The target is a UspA domain-containing protein from the Terrabacteria group, a member of the universal stress protein family. Its site combines the exposed edge of a β-strand with the face of a neighbouring helix.

Target sequence, possibly a single domain of the protein: MTDSDAKPVVVVGVDGSQSSKDALRWAANYAELTGAEIRAVISYKTELLITSSPNAGLAAQARETVEEAISDVLGAEPSVSVTSDVVGGHPAQVLVEASRSADLLVVGSRGHGAFVGMFLGSVSNHCVHHAKCPVLVIHHDDDHV

Starting binder sequence: EELYRFEDEDGNAIIVAREDEDVLTASLYLDKDRLVAEFFFKKENMDEEARKLAREILKFLAEYLKKLRQ

A model of the two together, with the target as the first chain:
């Protein structure tokens, strides 16, 4: 039996920020050349609320965000294998768990509320220290001008 | 602490550093000083094939970023 039959799995953390879209674009180019599968993972914050379905609206919004990011980066008919996962939970913990089944975790350096500059956001920093596979952090050059 | 520096003719660089005893980083710079990507891996979680894959990813990233900037 050869070990070449499995395709690499690349998990990409997506939150709709430009950094996360740049990460998805890198993964797409990598998958185009290697045959890797892309799993675009977005999380939404779950809260204990009195309402009967507080998470349904958050999950739907997250799905719209990840699908828009995929469409923006890869177009309406991607040439590579990409799926999206919408997962409730703390983003850092969701991505660390996803890394257990991935060969590579790709994340942007910052999310929507991260510090300006080259600091890692709290989610990316947590992934770097706790992921169960190598982590690639893509920096978006948004501090010029 | 910096362990290794690899630069090409276009001013792009990969700098490998030890983040702590078990974690290595590789940082990709364009135009000598613009950090565009960081690759993090742990020696305890990687075998020889994973290290080879990490090296190939960094080379691929450098080529991708050149293409993106065109």
């Amino acid at each position: 039996m050869t070990d070449s039959d499995a395709k690499p799995v690349v998990v990409v953390g997506v939150d709709g920020s430009q950094s996360s879209k740049d990460a998805l674009r890198w993964a797409a180019n990598y998958a185009e050349l290697t045959g890797a599968e892309i799993r675009a993972v977005i999380s939404y914050k779950t809260e204990l609320l009195i309402t009967s379905s507080p998470n349904a609206g958050l999950a739907a919004q997250a799905r719209e965000t990840v699908e828009e990011a995929i469409s923006d980066v890869l177009g309406a008919e991607p040439s590579v294998s990409v799926t999206s996962d919408v997962v409730g939970g703390h983003p850092a913990q969701v991505l660390v768990e996803a890394s257990r089944s991935a060969d590579l975790l790709v994340v942007g350096s910052r999310g929507h509320g991260a510090f300006v500059g080259m600091f890692l956001g709290s989610v990316s920093n947590h992934c770097v220290h706790h992921a169960k596979c190598p982590v690639l952090v893509i920096h978006h050059d948004d501090d010029h001008v | 602490e910096e362990l290794y520096r690899f630069e090409d003719e276009d001013g792009n660089a990969i700098i490998v550093a030890r983040e702590d005893e078990d974690v290595l980083t590789a940082s990709l710079y364009l135009d000598k000083d613009r950090l565009v990507a960081e690759f993090f891996f742990k020696k305890e979680n990687m075998d020889e094939e994973a290290r080879k894959l990490a090296r190939e990813i960094l080379k691929f990233l450098a080529e991708y970023l050149k293409k993106l900037r065109q």

The binder lays its fourth strand along target V135 to H139, pairing through backbone hydrogen bonds, while its helix covers target W26, N29, Y30 and L33. All structures here are computed, and every verdict on binding comes from a prediction of the interface, not a measurement. Each mutant is made from the running best and compared with it.

## Mutant 1: L24F, F41L, A50N

Binder F41 rests against target P134, while L24 and A50 have no lasting contact with the target. The modelled interaction gets much stronger, and this mutant becomes the running best.

L41 keeps the proline contact, N50 joins it, and F24 stays off the interface. Binder N45 also gains a hydrogen bond to the backbone of target A131. A better fit around the proline may be responsible, but no single mutation can be credited.

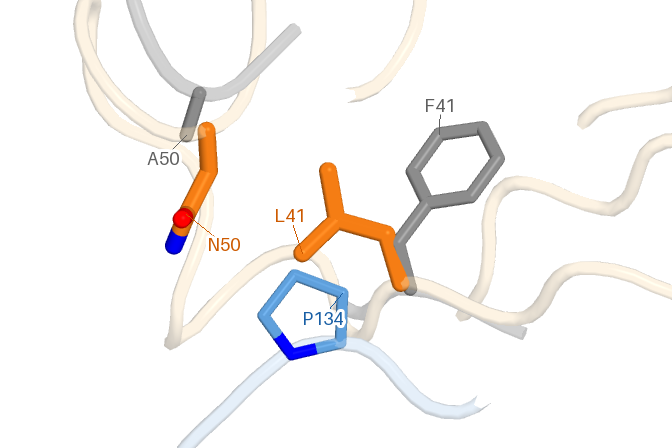
F41L and A50N beside target P134, with old side chains in gray, new ones in orange and target residues in blue. In every panel, a dashed line is a polar contact in that particular model; some don't hold up in repeat predictions, and the text doesn't count them.

## Mutant 2: A37L, F39L, K42D

On the binder's strand, A37 grazes target L136 to H139, F39 meets target P134, and K42 touches target H129 and hydrogen-bonds to its backbone. By the model, this mutant is far less likely to bind.

No reliable pose emerges. Crowding at 37, a lost ring at 39 or the reversed charge at 42 could each contribute.

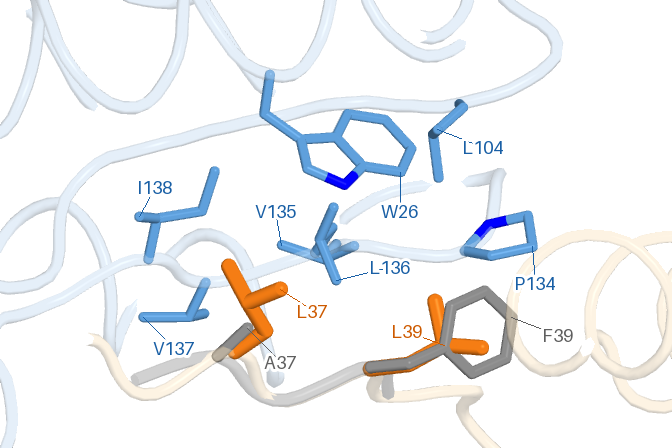
F39L and A37L, with target W26, L104 and P134 to I138.

## Mutant 3: N50L, F60M, Y64I

Binder N50 touches target P134, F60 spreads across target W26, N29, Y30 and L33, and Y64 leans on target W26. These mutations leave the modelled interaction much weaker.

L50 leaves the proline, M60 retains only target Y30, and I64 still reaches target W26. Aliphatic chains probably cover this helix face less well than rings do.

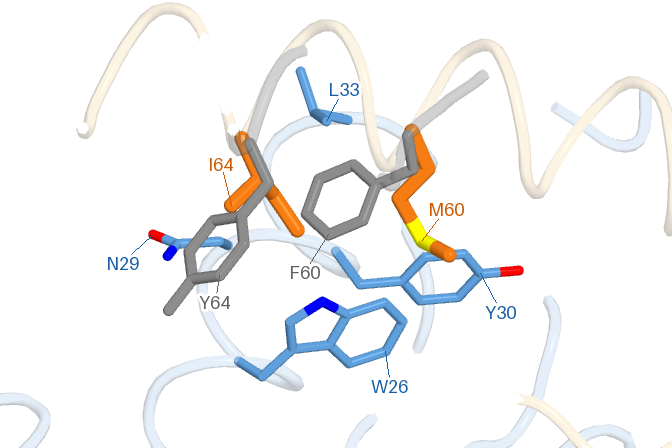
F60M and Y64I opposite target W26, N29, Y30 and L33.

## Mutant 4: F60A

Here binder F60 alone is changed, removing the ring that spans the target's helix from W26 to L33. The modelled interaction gets weaker.

A60 touches only target Y30, and a new contact between binder E63 and target L33 does not compensate. A methyl group evidently buries too little of this largely hydrophobic patch.

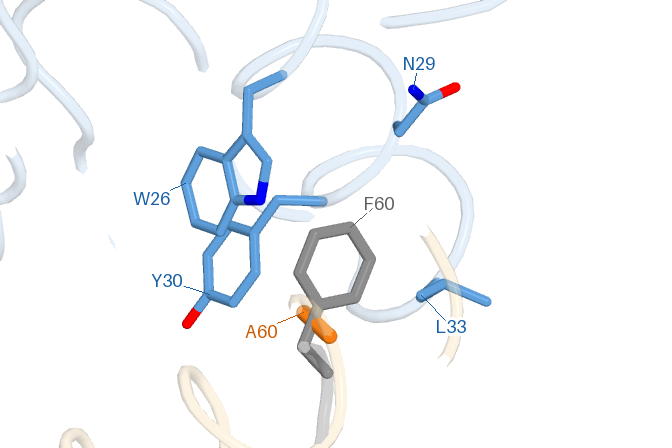
F60A facing target W26, N29, Y30 and L33.

## Mutant 5: L35T, F39V, F60S

Binder L35 lies against target H139, F39 against target P134, and F60 against the target's helix. The model finds binding less likely.

All three replacements merely brush their former partners. Smaller side chains, two of them polar, probably leave the interface underfilled.

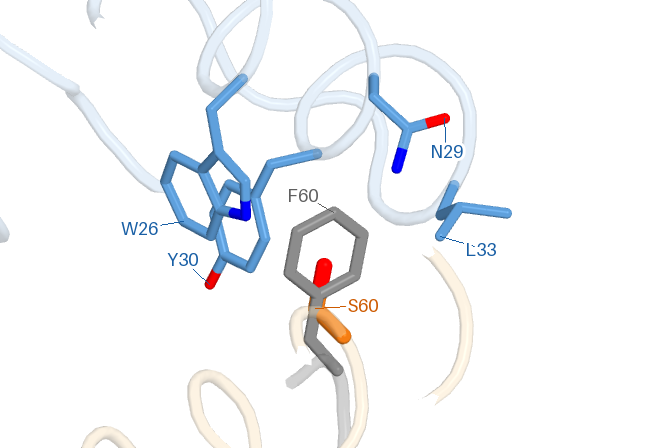
F60S near target W26, N29, Y30 and L33.

## Mutant 6: A37L, I57V, F60L

Binder A37 sits lightly on the target's strand, I57 contacts target W26 and Y30, and F60 covers those rings and their neighbours. The predicted chance of binding falls steeply.

The model cannot place the binder with confidence. Trimming the helix residues may cost packing, but A37L, shared with mutant 2, is also a suspect.

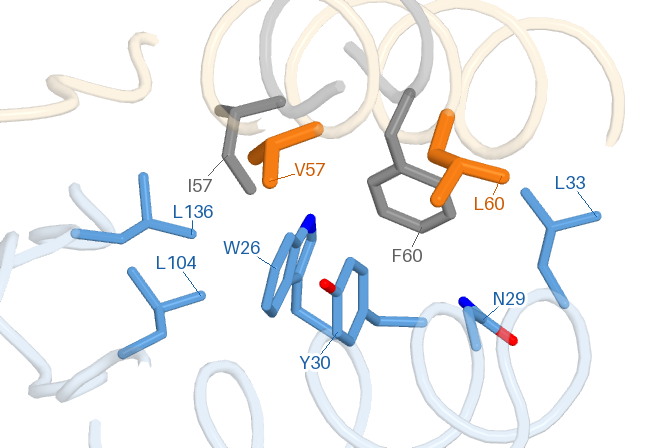
F60L and I57V, with target W26, N29, Y30, L33, L104 and L136.

## Mutant 7: A37Q

The only mutation puts a longer, polar side chain at binder A37, which has just marginal contact with target L136 to H139. This mutant is much less likely to bind, by the model.

Again there is no dependable pose. Polar glutamine and the mutants carrying nonpolar leucine fare alike, suggesting that size is the problem. A residue with little contact may still have no room to grow.

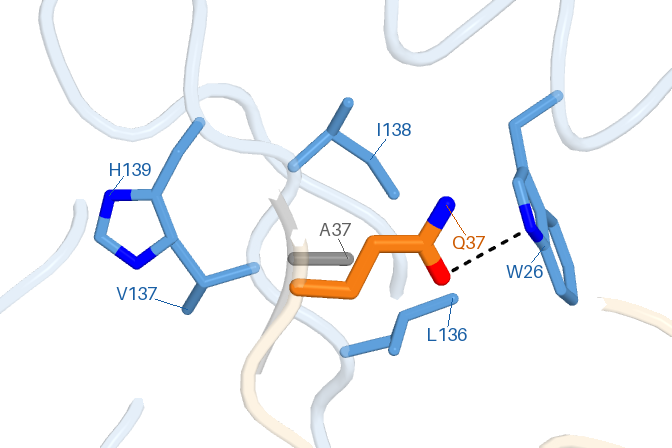
A37Q beside target W26 and L136 to H139.

## Mutant 8: L35F, L41F, E56M

Binder L35 contacts target H139, L41 contacts target P134, and E56 skims target Y30. A large weakening of the modelled interaction follows.

F35 adds target F119 and F41 still meets the proline, but M56 finds no stable partner. Binder N50 loses target P134, and E38 loses its hydrogen bond to target H139. The added rings may disturb their neighbours, though the cause is not isolated.

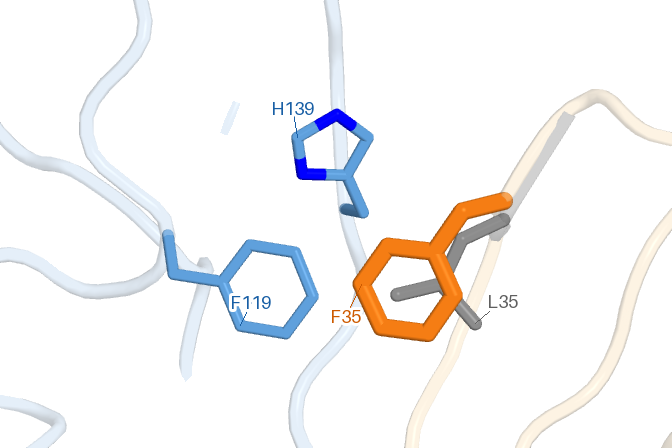
L35F with target F119 and H139.

## Mutant 9: E38V

Binder E38 pairs through its backbone with target V137 and also hydrogen-bonds to target H139. With valine, the modelled interaction is essentially unchanged, and the running best stays.

V38 keeps the backbone pairing and trades the histidine bond for nonpolar contact with target V116 and F119. The exchange seems roughly even.

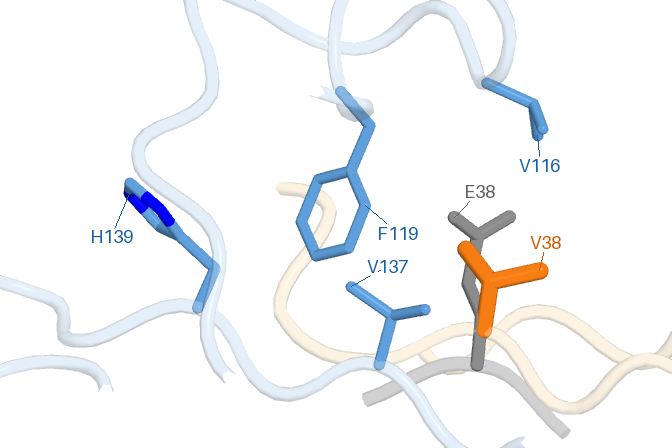
E38V among target V116, F119, V137 and H139.

## Mutant 10: F39L, F40L, N50F

Binder F39 and N50 both touch target P134, while F40 rests on target V128 and V137 and pairs with the backbone of target V135. The mutant's modelled interaction is weaker.

L40 preserves the old contacts, but L39 shifts to target L136 and F50 loses steady contact. Uncovering the proline is a plausible cause.

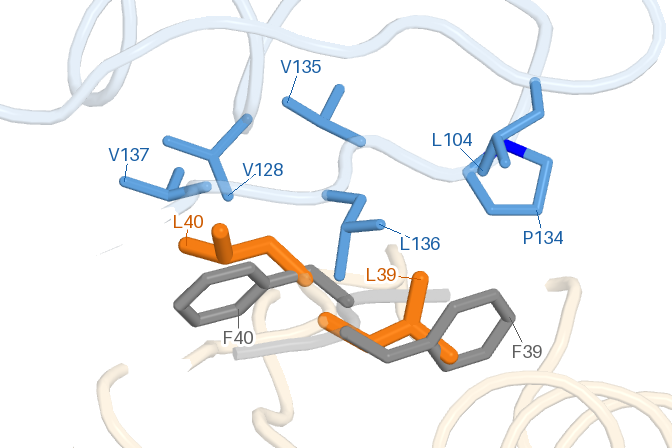
F40L and F39L, with target L104, V128 and P134 to V137.

## Mutant 11: E49K, L53I, L61R

In the binder's helix, E49 has no steady partner, L53 touches target P134, and L61 touches target W26. Binding becomes less likely in the model.

R61 keeps target W26, adds I138 and hydrogen-bonds to the backbone of H139. However, K49 remains unengaged, I53 leaves the proline, and binder N45 loses its bond to target A131. These losses may outweigh the arginine's gains.

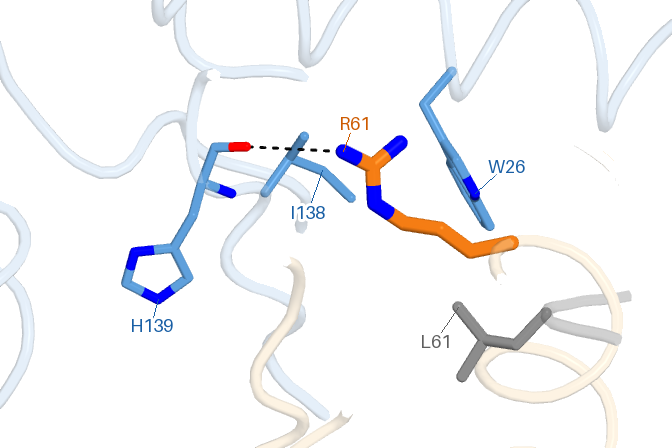
L61R with target W26, I138 and H139.

## Mutant 12: L53V

Binder L53, which lies against target P134, is shortened by one carbon. The modelled interaction gets stronger, and V53 is carried forward in the running best.

Valine keeps the proline contact that isoleucine lost in mutant 11. Binder V36 and A37 now reach target W26, and F39 reaches target L104, although E38 gives up its bond to target H139. The smaller side chain may let the binder settle closer.

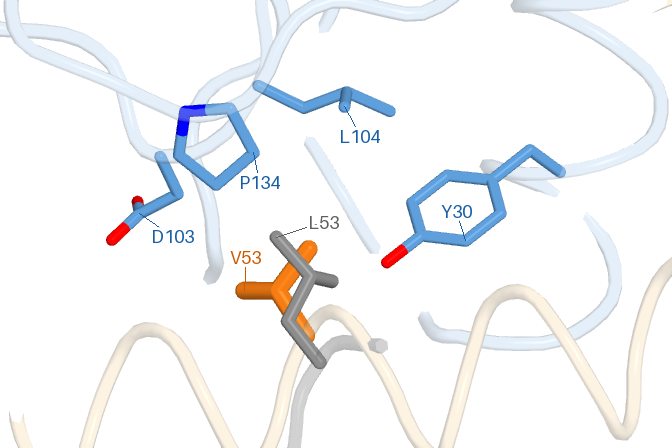
L53V with target Y30, D103, L104 and P134.

## Mutant 13: A37L, N45G, E56V

Binder A37 now touches target W26, N45 contacts target K132 and bonds to the backbone of A131, and E56 hydrogen-bonds to target Y30. The model rates this mutant far less likely to bind.

It yields no trustworthy pose, like every mutant that enlarges position 37. Crowding against the tryptophan is a likely reason, though removing hydrogen-bonding side chains may add to it.

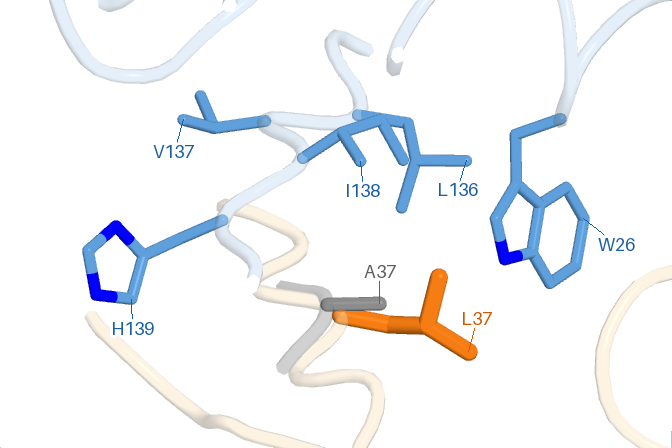
A37L next to target W26 and L136 to H139.

## Mutant 14: F39L

Binder F39, which bridges target L104 and P134, is now mutated on its own. The result is a weaker modelled interaction.

L39 exchanges both partners for target L136, and binder V36 and A37 lose target W26. New hydrogen bonds elsewhere do not make up for this. Leucine, like valine in mutant 5, seems too small to fill the ring's place.

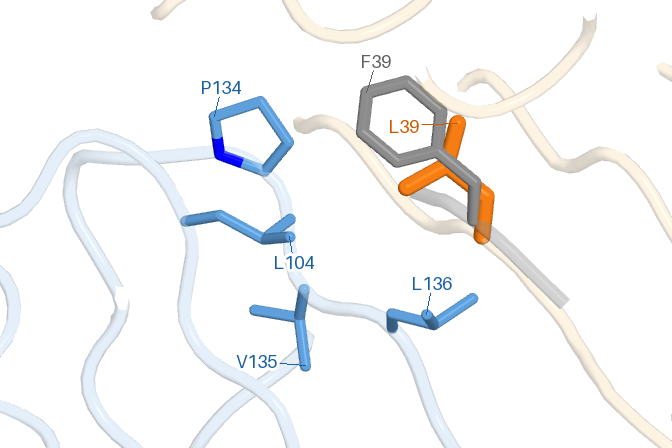
F39L among target L104, P134, V135 and L136.

## Mutant 15: A13P, V36I, F39L

Binder A13 is off the interface, V36 touches target W26 and pairs with the backbone of H139, and F39 spans target L104 and P134. Modelled binding weakens.

P13 makes no contact, I36 keeps only the backbone pairing, and L39 again moves to target L136. F39L could account for the decline by itself, so little is learned about the other mutations.

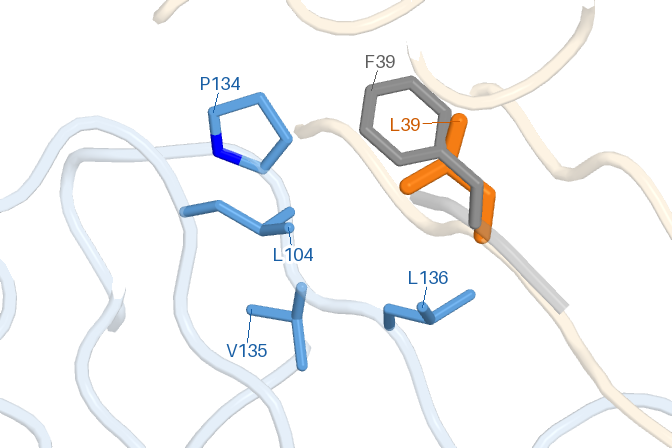
F39L set against target L104 and P134 to L136.

## Mutant 16: V36I, K42L, R51A

Binder V36 contacts target W26 and H139, K42 touches target H129 and bonds to its backbone, and R51 has no lasting target partner. By the model, this mutant is more likely to bind, and it becomes the running best.

I36 holds both contacts, L42 lies against target H129 without the hydrogen bond, and A51 stays clear. Binder E49 is also no longer close to the like charge of target D103. Nonpolar packing and reduced repulsion may both help, but the mutations' shares are unknown.

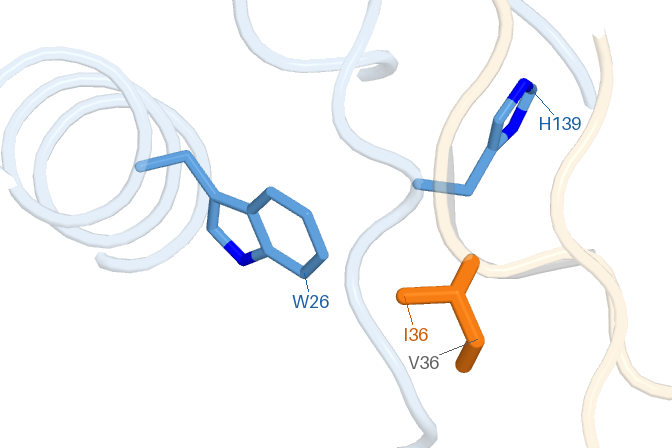
V36I with target W26 and H139.

## What the target asks of a binder

Mutant 16 is the overall best, carrying L24F, V36I, F41L, K42L, A50N, R51A and L53V. Its interface is confidently predicted, and its modelled interaction is much stronger than the starting design's.

Final sequence: EELYRFEDEDGNAIIVAREDEDVFTASLYLDKDRLIAEFFLLKENMDEENAKVAREILKFLAEYLKKLRQ

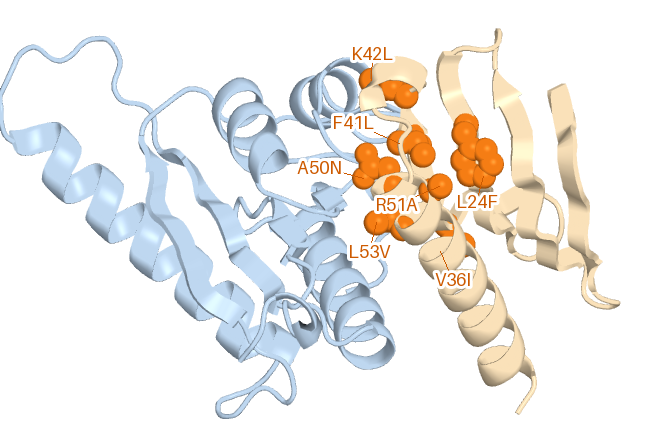
The whole final complex, with the target in pale blue, the binder in pale orange and side chains that differ from the start as orange spheres.

The predictions favor a strand whose positions 36, 38 and 40 pair with the backbone of target H139, V137 and V135. Position 38 accepts glutamate or valine. Aromatic rings are preferred at binder 39, over target L104 and P134, and at 60, across the target's helix. Binder V53 suits the space beside target P134, accompanied by L41 and N50, while I36 and L42 supply nonpolar contact with target W26 and H129.

The models argue against shrinking binder F39 or F60 and, most consistently, against enlarging A37, where this target appears to leave room for only a very small side chain.